# Mutating a minibinder against a FabA/FabZ dehydratase

The target is beta-hydroxyacyl-(acyl-carrier-protein) dehydratase FabA/FabZ from Eubacteriales.

Target sequence: MRYIFIDKIKNIDKASIEGSKFLCLNEDIFKDHFPNYPMLPAALMVEASIQLGRIFIWKESDFRYTLLPVSFEKFKFYNVITPGNILDISLSINNQEKIEYSINNIISLKTTGYYNEKKCFQGVIAFNIMSFEKLHNEKKCREYLDFLISNYQNDKNVI

Starting binder sequence: DFEFNFRLENELDYVKLEFILLVIQYFLLLRDLEKKGASKEEIEKLKKEFIEIKKEYIKMIKEMKNN

Backbone model:
């Protein structure tokens, strides 16, 4: 994973995950997109949703499975996202009573992004479920997830 | 407000998706600049930059179809 786009898990349960990305002006993605008009590319909003979905299934399957996107359905973009604040992304299972995690099954996840208390995008991504080892290095991904989960647990205990 | 549906089957589809998302971003930026009263010069500069990016994507898609 060349660019990590999820900095924090805000919530996770059997059917959903919420995560966030801190958008700093000094990130390379804002230098060329666009000169004098720094904004988050729509492609990275989609990428962040994919990464959050992968984090969800890695946690649920103990790194047996990962996700490969196969279609994007009813995607809408409402607002430009400029650096300087936190992007919040929510993913949830779309219209399913039962989740069956097996290779080559399809799972659909609804993504919604919020920035500065405004909905900035939403849509549904259909994923093919694949073997984790075909796409990822387990050591790096497990270290990353362990960091996210540790911070999430610490945040819940600071009450 | 832009809505799309898109299916990924091959590497060419990823390039097409990137282009669709770029077009959407360009329209959102133009809309935002118009609301903020951007000058004609700023808008024309952005349009020229987008034309060059569009040319690059069309060239890429042609090359991938020929291979």
């Amino acid at each position: 994973m060349r660019y990590i786009f999820i900095d924090k898990i805000k919530n996770i349960d059997k059917a959903s995950i919420e995560g966030s990305k801190f958008l700093c002006l000094n990130e390379d993605i804002f230098k060329d997109h666009f000169p004098n008009y720094p904004m988050l590319p729509a492609a990275l909003m989609v990428e962040a949703s994919i990464q959050l979905g992968r984090i969800f299934i890695w946690k649920e399957s103990d790194f047996r499975y990962t996700l490969l996107p196969v279609s994007f359905e009813k995607f809408k973009f409402y607002n430009v996202i400029t650096p300087g604040n936190i992007l919040d992304i929510s993913l949830s299972i779309n219209n399913q009573e039962k989740i069956e995690y097996s290779i080559n099954n399809i799972i659909s996840l609804k993504t919604t992004g919020y920035y500065n208390e405004k909905k900035c995008f939403q849509g549904v991504i259909a994923f093919n479920i694949m073997s984790f080892e075909k796409l990822h290095n387990e050591k790096k991904c497990r270290e990353y997830l362990d960091f996210l989960i540790s911070n999430y647990q610490n945040d819940k205990n600071v009450i | 407000d832009f809505e799309f549906n898109f299916r990924l089957e091959n590497e060419l589809d990823y390039v097409k998706l990137e282009f669709i998302l770029l077009v959407i971003q360009y329209f959102l930026l133009l809309r935002d600049l118009e609301k903020k009263g951007a000058s004609k010069e700023e808008i024309e500069k952005l349009k020229k930059e987008f034309i060059e990016i569009k040319k690059e994507y069309i060239k890429m898609i042609k090359e991938m179809k020929n291979n």

None of these binders has been made or tested; all structures and binding effects are computed predictions.

## Round 1: E3Q

Q: Would you expect E3Q, in the binder's strand, to destabilise the binder–target complex?

A: No, predicted stability stays about the same. Binder E3 lies against target K74 and K76, forming a salt bridge with K76. Glutamine has a similar reach and touches both lysines, but lacks the charge for the bridge, which therefore seems to add little. The starting design remains the parent sequence, on which the next mutation is made.

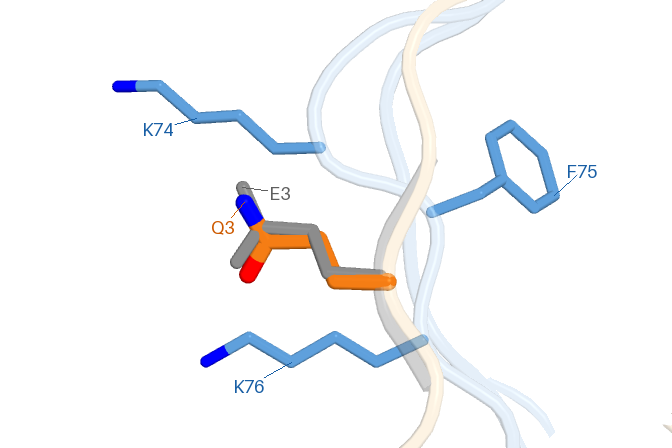
E3Q beside target K74, F75 and K76, with the old side chain in gray, the new one in orange and target residues in blue. Each close-up shows one of several predicted models, with close polar atoms joined by dashes; a bond that most other predictions lack is treated as absent in the text.

## Round 2: F4Y

Q: Does F4Y leave the binder's affinity intact?

A: No, predicted affinity drops. From the binder's strand, F4 nestles among target F72, F75 and F77. Tyrosine keeps the backbone hydrogen bonds to target K74 and F75, but of those rings it touches only F75. Binder F2 also loses its backbone bond to target F77, and E3 its salt bridge. The added hydroxyl probably suits this nonpolar patch poorly, and F4 stays.

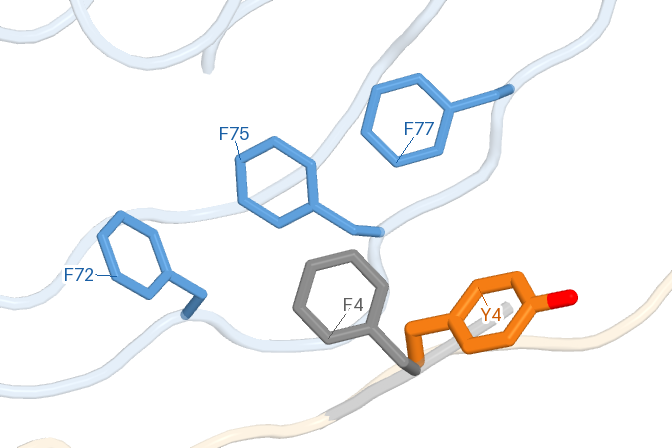
F4Y with target F72, F75 and F77.

## Round 3: D1I and R31H

Q: Would one anticipate the variant with D1I and R31H binding less well than the parent sequence?

A: Yes, weaker binding is predicted. At the binder's N-terminus, isoleucine touches target Y78 as aspartate does. In the first helix, R31 hydrogen-bonds to the backbone of Y78, whereas the shorter histidine finds no lasting contact. Binder E3 loses its salt bridge, while Q25 gains contact with target F34. The missing arginine bond may matter, but neither mutation is tried alone. Both are discarded.

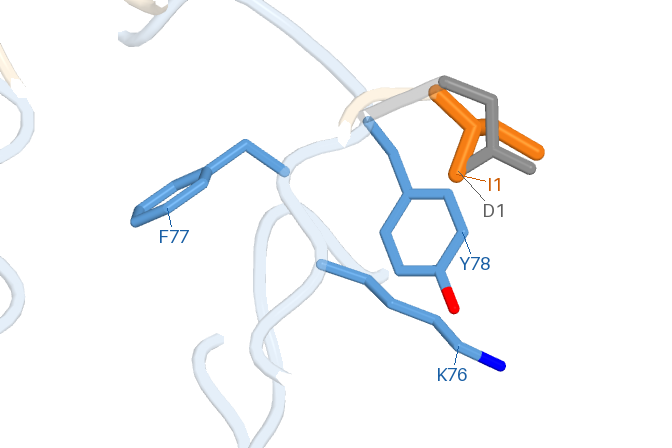
D1I with target K76, F77 and Y78.

## Round 4: E3D and N5P

Q: Tell me whether E3D and N5P together affect how the binder binds.

A: They seem to: modelled binding weakens. The shorter D3 reaches target K74 but no longer K76. Binder N5 hydrogen-bonds to the backbone of K74, while proline only grazes target F72 and E73. Binder F2 and F4 also lose their backbone pairing with the target, although Q25 gains a hydrogen bond to target H33. Proline has no amide hydrogen and plausibly distorts the strand, but E3D may contribute. Neither is kept.

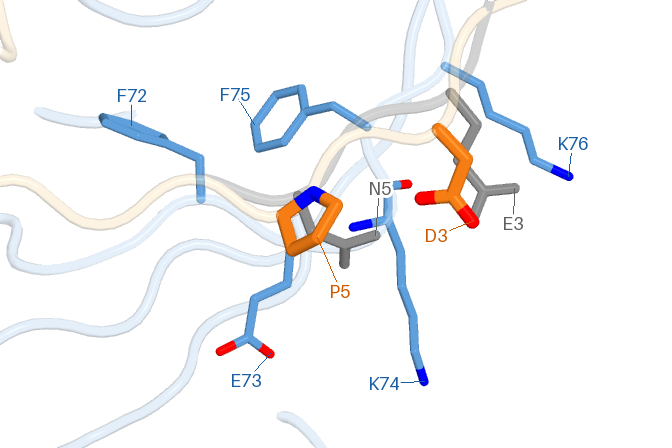
E3D and N5P along target F72 through K76.

## Round 5: L22Y

Q: Imagine a binder that differs from the parent sequence only by L22Y. How would its affinity compare?

A: Predicted affinity is roughly unchanged. Leucine and tyrosine both rest against target F34 from the binder's first helix. There seems to be room for the ring, but it finds no new partner, and L22 stays.

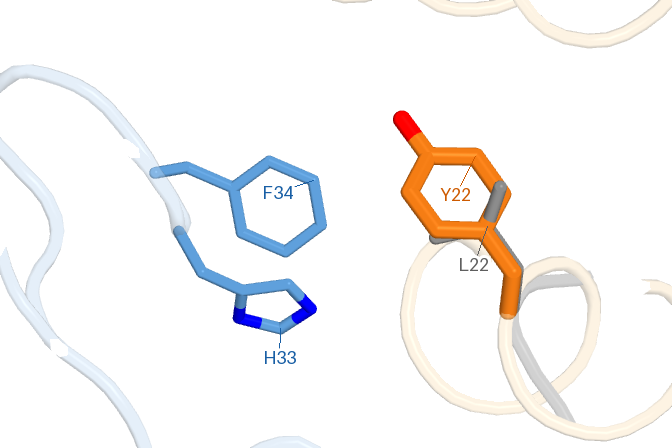
L22Y near target H33 and F34.

## Round 6: E3Y and Q25Y

Q: Would you expect E3Y with Q25Y to destabilise the complex?

A: Yes, the complex is predicted to be less stable. Binder Y3 still touches target K74 and K76, without the salt bridge. In the first helix, Q25 hydrogen-bonds to the backbone of target L40 and A42. Tyrosine trades the A42 bond for one to I81, and contact with target P41 for M45 and V80.

Binder D1 gains a salt bridge to target K76, but F2, L21 and E42 lose their respective interactions with target F77, V46 and Y37. The bulky Y25 may shift the binder, though the two mutations cannot be separated here. Both are dropped.

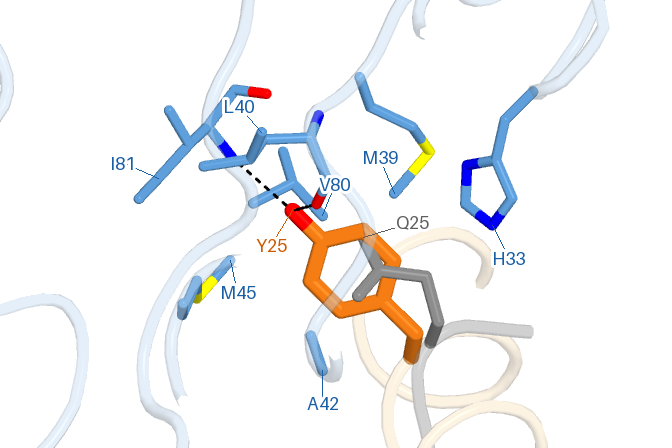
Q25Y among target H33, M39, L40, A42, M45, V80 and I81.

## Round 7: L29R and K45R

Q: Do L29R and K45R leave affinity as it is?

A: No, predicted affinity actually increases. In the binder's first helix, R29 touches target F34, Y37 and M39, just as leucine does. In the second helix, K45 brushes target N36, and R45 has no stable contact.

Elsewhere, binder Q25 gains a hydrogen bond to target H33, binder D32 gains one to target Y37, and binder L28 meets target N79. In exchange, binder L22, Q25 and E42 lose their respective interactions with target F34, L40 and Y37. These trades do not clearly explain the gain. Both mutations enter the parent sequence.

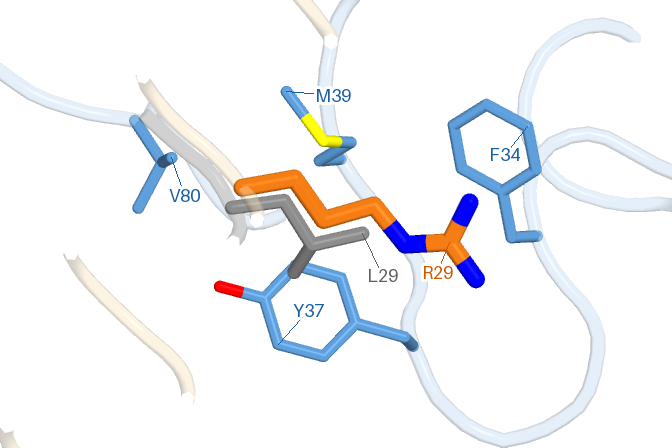
L29R with target F34, Y37, M39 and V80.

## Round 8: D32Y

Q: Would one anticipate the binder's D32Y variant binding less well than the parent sequence?

A: No; better binding is predicted. In the first helix, binder D32 hydrogen-bonds to target Y37 and touches Y37 and V80. Tyrosine gives up that bond but extends the packing to target M39 and T82, and its broad ring probably suits this largely nonpolar surface better than a carboxylate does.

Binder R29 now forms a salt bridge with the target's own D32 and a hydrogen bond to the Y37 backbone. Binder L28 swaps target N79 for M39, and Q25 lets go of target H33. D32Y is carried forward.

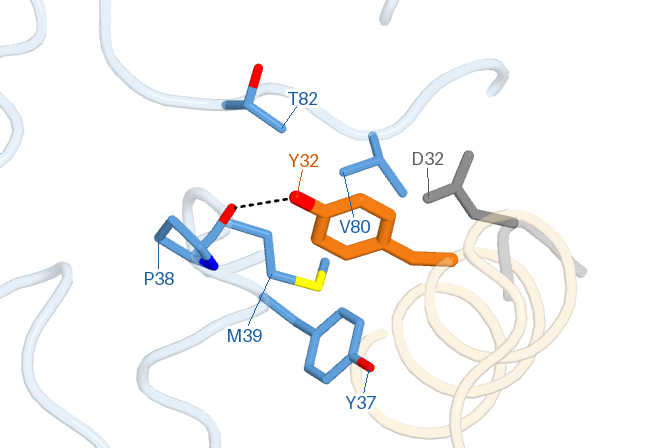
D32Y with target Y37, P38, M39, V80 and T82.

## Round 9: F6I

Q: Tell me whether F6I affects binding.

A: It doesn't appear to, as modelled. Binder F6 pairs with target F72 through the backbone, a bond that isoleucine preserves. Isoleucine also leans on F72, and binder R31 regains its bond to target Y78, without a clear benefit. The parent sequence keeps F6.

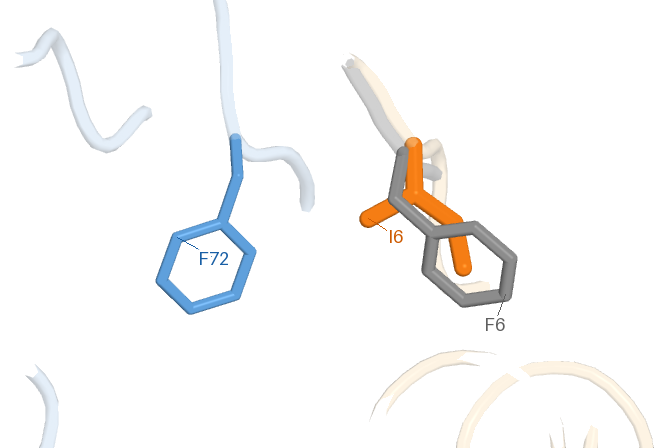
F6I next to target F72.

## Round 10: D1S and N5S

Q: Imagine the parent sequence with only D1S and N5S added. How would its affinity compare?

A: Predicted affinity is higher. Binder D1 by now only skims target F77 and Y78, whereas S1 settles against Y78. In the strand, S5 keeps the hydrogen bond that asparagine makes to the backbone of target K74. Binder R31 regains its Y78 bond, but that also happens with F6I to no advantage, so the contacts leave the cause uncertain. Both serines join the parent sequence.

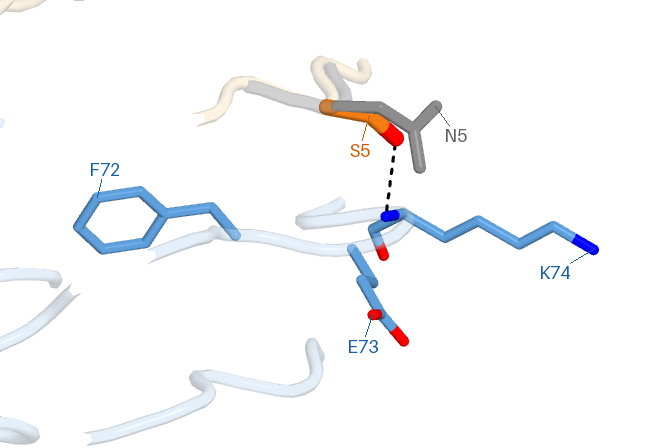
N5S with target F72, E73 and K74.

## Round 11: Q25W

Q: Would you expect Q25W to destabilise the complex?

A: Yes, the modelled complex is destabilised. Binder Q25 touches target P41 and hydrogen-bonds to the A42 backbone. Tryptophan spreads over target M39, L40 and P41 but loses that bond. Although binder L21 gains target F77, L28 leaves target M39 and V80, and R29 loses its bond to target Y37. A slim amide seems to fit here better than a large ring, and Q25 stays.

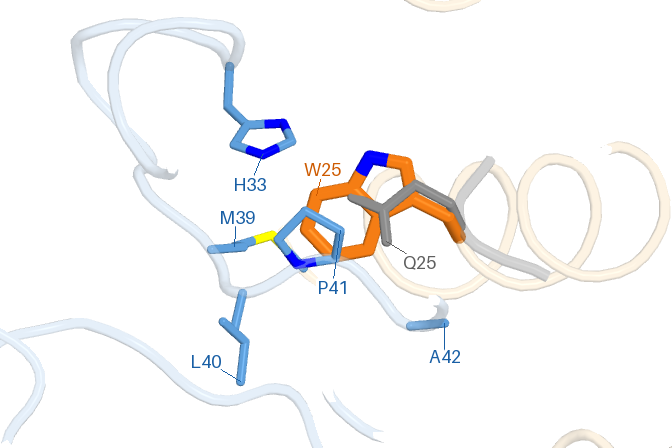
Q25W with target H33, M39, L40, P41 and A42.

## Round 12: F4R

Q: Does F4R leave affinity intact?

A: No, predicted affinity drops sharply. The variant cannot be placed reliably on the target, so its contacts are unknown. Binder F4 sits among target F72, F75 and F77, where burying a charge would probably be very costly. The mutation is rejected.

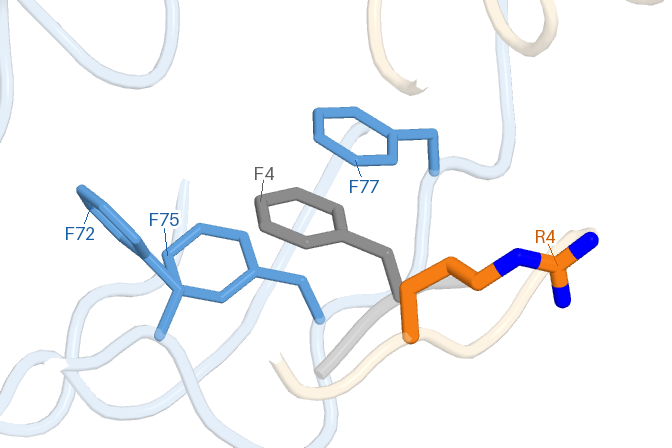
F4R with target F72, F75 and F77.

## Round 13: Y32V

Q: Would one anticipate the Y32V variant binding less well than the parent sequence?

A: Yes, weaker binding is predicted. Binder Y32 spans target Y37, M39, V80 and T82, while valine reaches only V80. Binder R29 loses its salt bridge and hydrogen bond, and L28 loses target M39, though Q25 regains contact with target H33. Taken with round 8, this suggests that the site rewards reach as well as nonpolar character. Y32 stays.

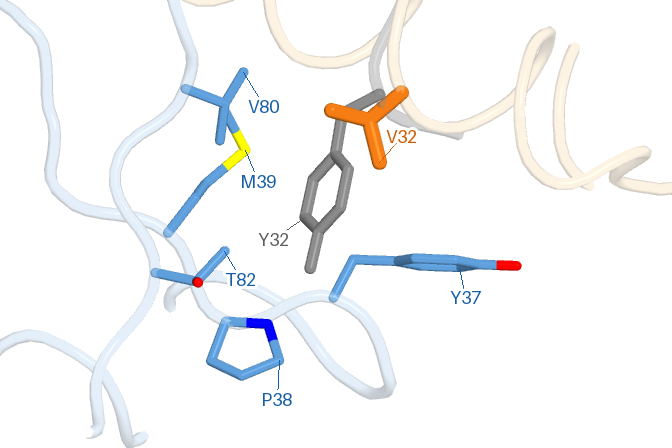
Y32V with target Y37, P38, M39, V80 and T82.

## Round 14: F4M

Q: Tell me whether F4M affects binding.

A: It doesn't appear to; predicted binding is comparable. Methionine preserves the binder's backbone bonds to target K74 and F75 and the packing against F72 and F75, losing only F77. Since tyrosine and arginine both fare worse, a nonpolar side chain seems to matter more here than an aromatic one. F4 is retained.

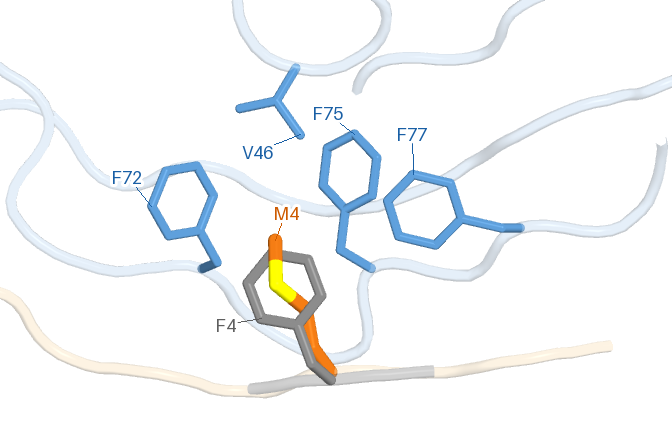
F4M with target V46, F72, F75 and F77.

## Round 15: R7K

Q: Imagine a binder that differs from the parent sequence only by R7K. How would its affinity compare?

A: Comparable affinity is expected. From the binder's strand, either residue lies against target S71. Both are long and positively charged, which probably makes them interchangeable here. R7 stays.

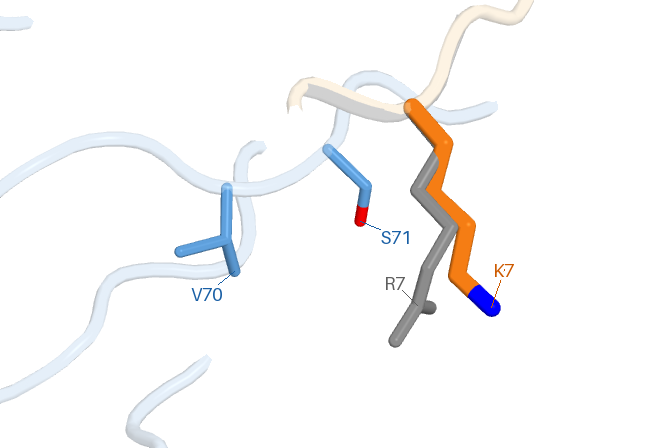
R7K beside target V70 and S71.

## Round 16: Q25I and R29F

Q: Would you expect Q25I with R29F to destabilise the complex?

A: Yes, a large loss of stability is predicted. Binder I25 touches target H33 and F34 instead of P41 and lacks glutamine's bond to the A42 backbone. Binder F29 lies against target F34, Y37 and M39, but forfeits arginine's salt bridge to target D32 and its bond to the Y37 backbone.

Nearby, binder L21 gains target A42 and F77, L28 trades target M39 and V80 for N79, and Y32 loses target Y37. Nonpolar packing apparently cannot replace the polar links, though each mutation's share is unknown. Neither is kept.

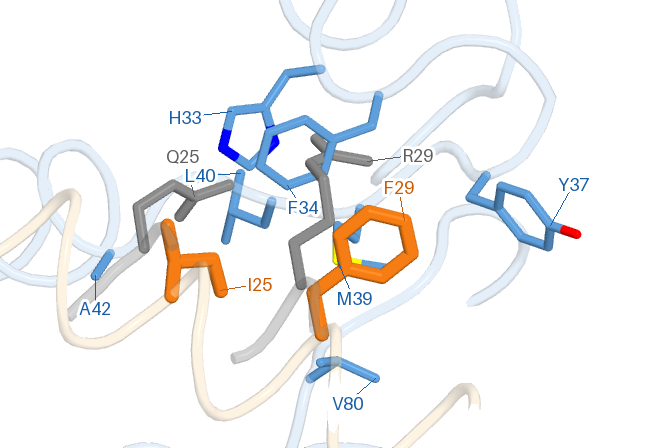
Q25I and R29F with target H33, F34, Y37, M39 and A42.

## Round 17: F6M

Q: Does F6M leave affinity intact?

A: Yes, predicted affinity is essentially intact. Like phenylalanine and isoleucine, methionine maintains the backbone bond to target F72, suggesting that this binder position works mainly through its backbone. F6 stays.

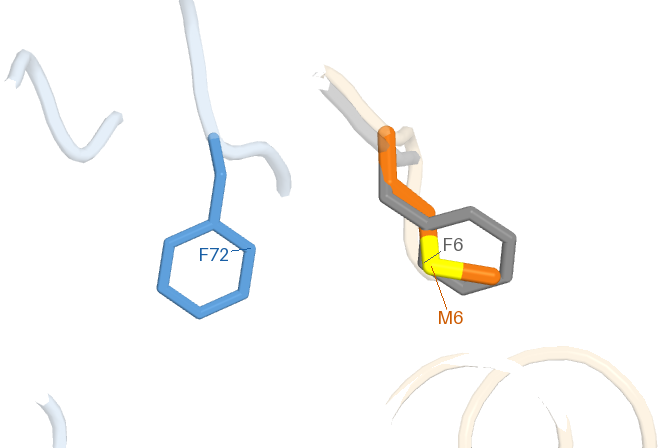
F6M next to target F72.

## What this target wants from a binder

The best design overall is the one from round 10, carrying D1S, N5S, L29R, D32Y and K45R. It is predicted to bind far better than the starting design, and its interface is modelled with confidence.

Final sequence: SFEFSFRLENELDYVKLEFILLVIQYFLRLRYLEKKGASKEEIERLKKEFIEIKKEYIKMIKEMKNN

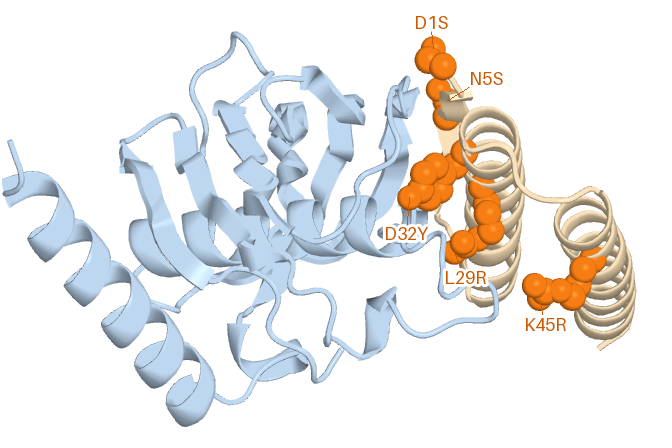
The whole final complex, with the target in pale blue, the binder in pale orange and side chains that differ from the start as orange spheres.

The predictions favor a binder strand whose positions 2, 4, 6 and 8 pair with the target backbone from V70 to F77. Position 4 needs a nonpolar side chain, such as phenylalanine or methionine, facing the target's phenylalanines. E3Q, F6I, F6M and R7K are all tolerated.

In the binder's first helix, they favor glutamine at 25, bonded to the backbone of target A42, and a broad ring such as tyrosine at 32, covering target Y37, M39, V80 and T82. Arginines at 29 and 31 add polar links to target D32, Y37 and Y78, though each is changed only alongside another mutation.

The predictions argue against tyrosine or arginine at 4, tryptophan at 25, and aspartate or valine at 32. With less certainty, because the evidence comes from paired mutations, they also disfavor proline within the strand and replacing the polar residues at 25 and 29 with nonpolar ones.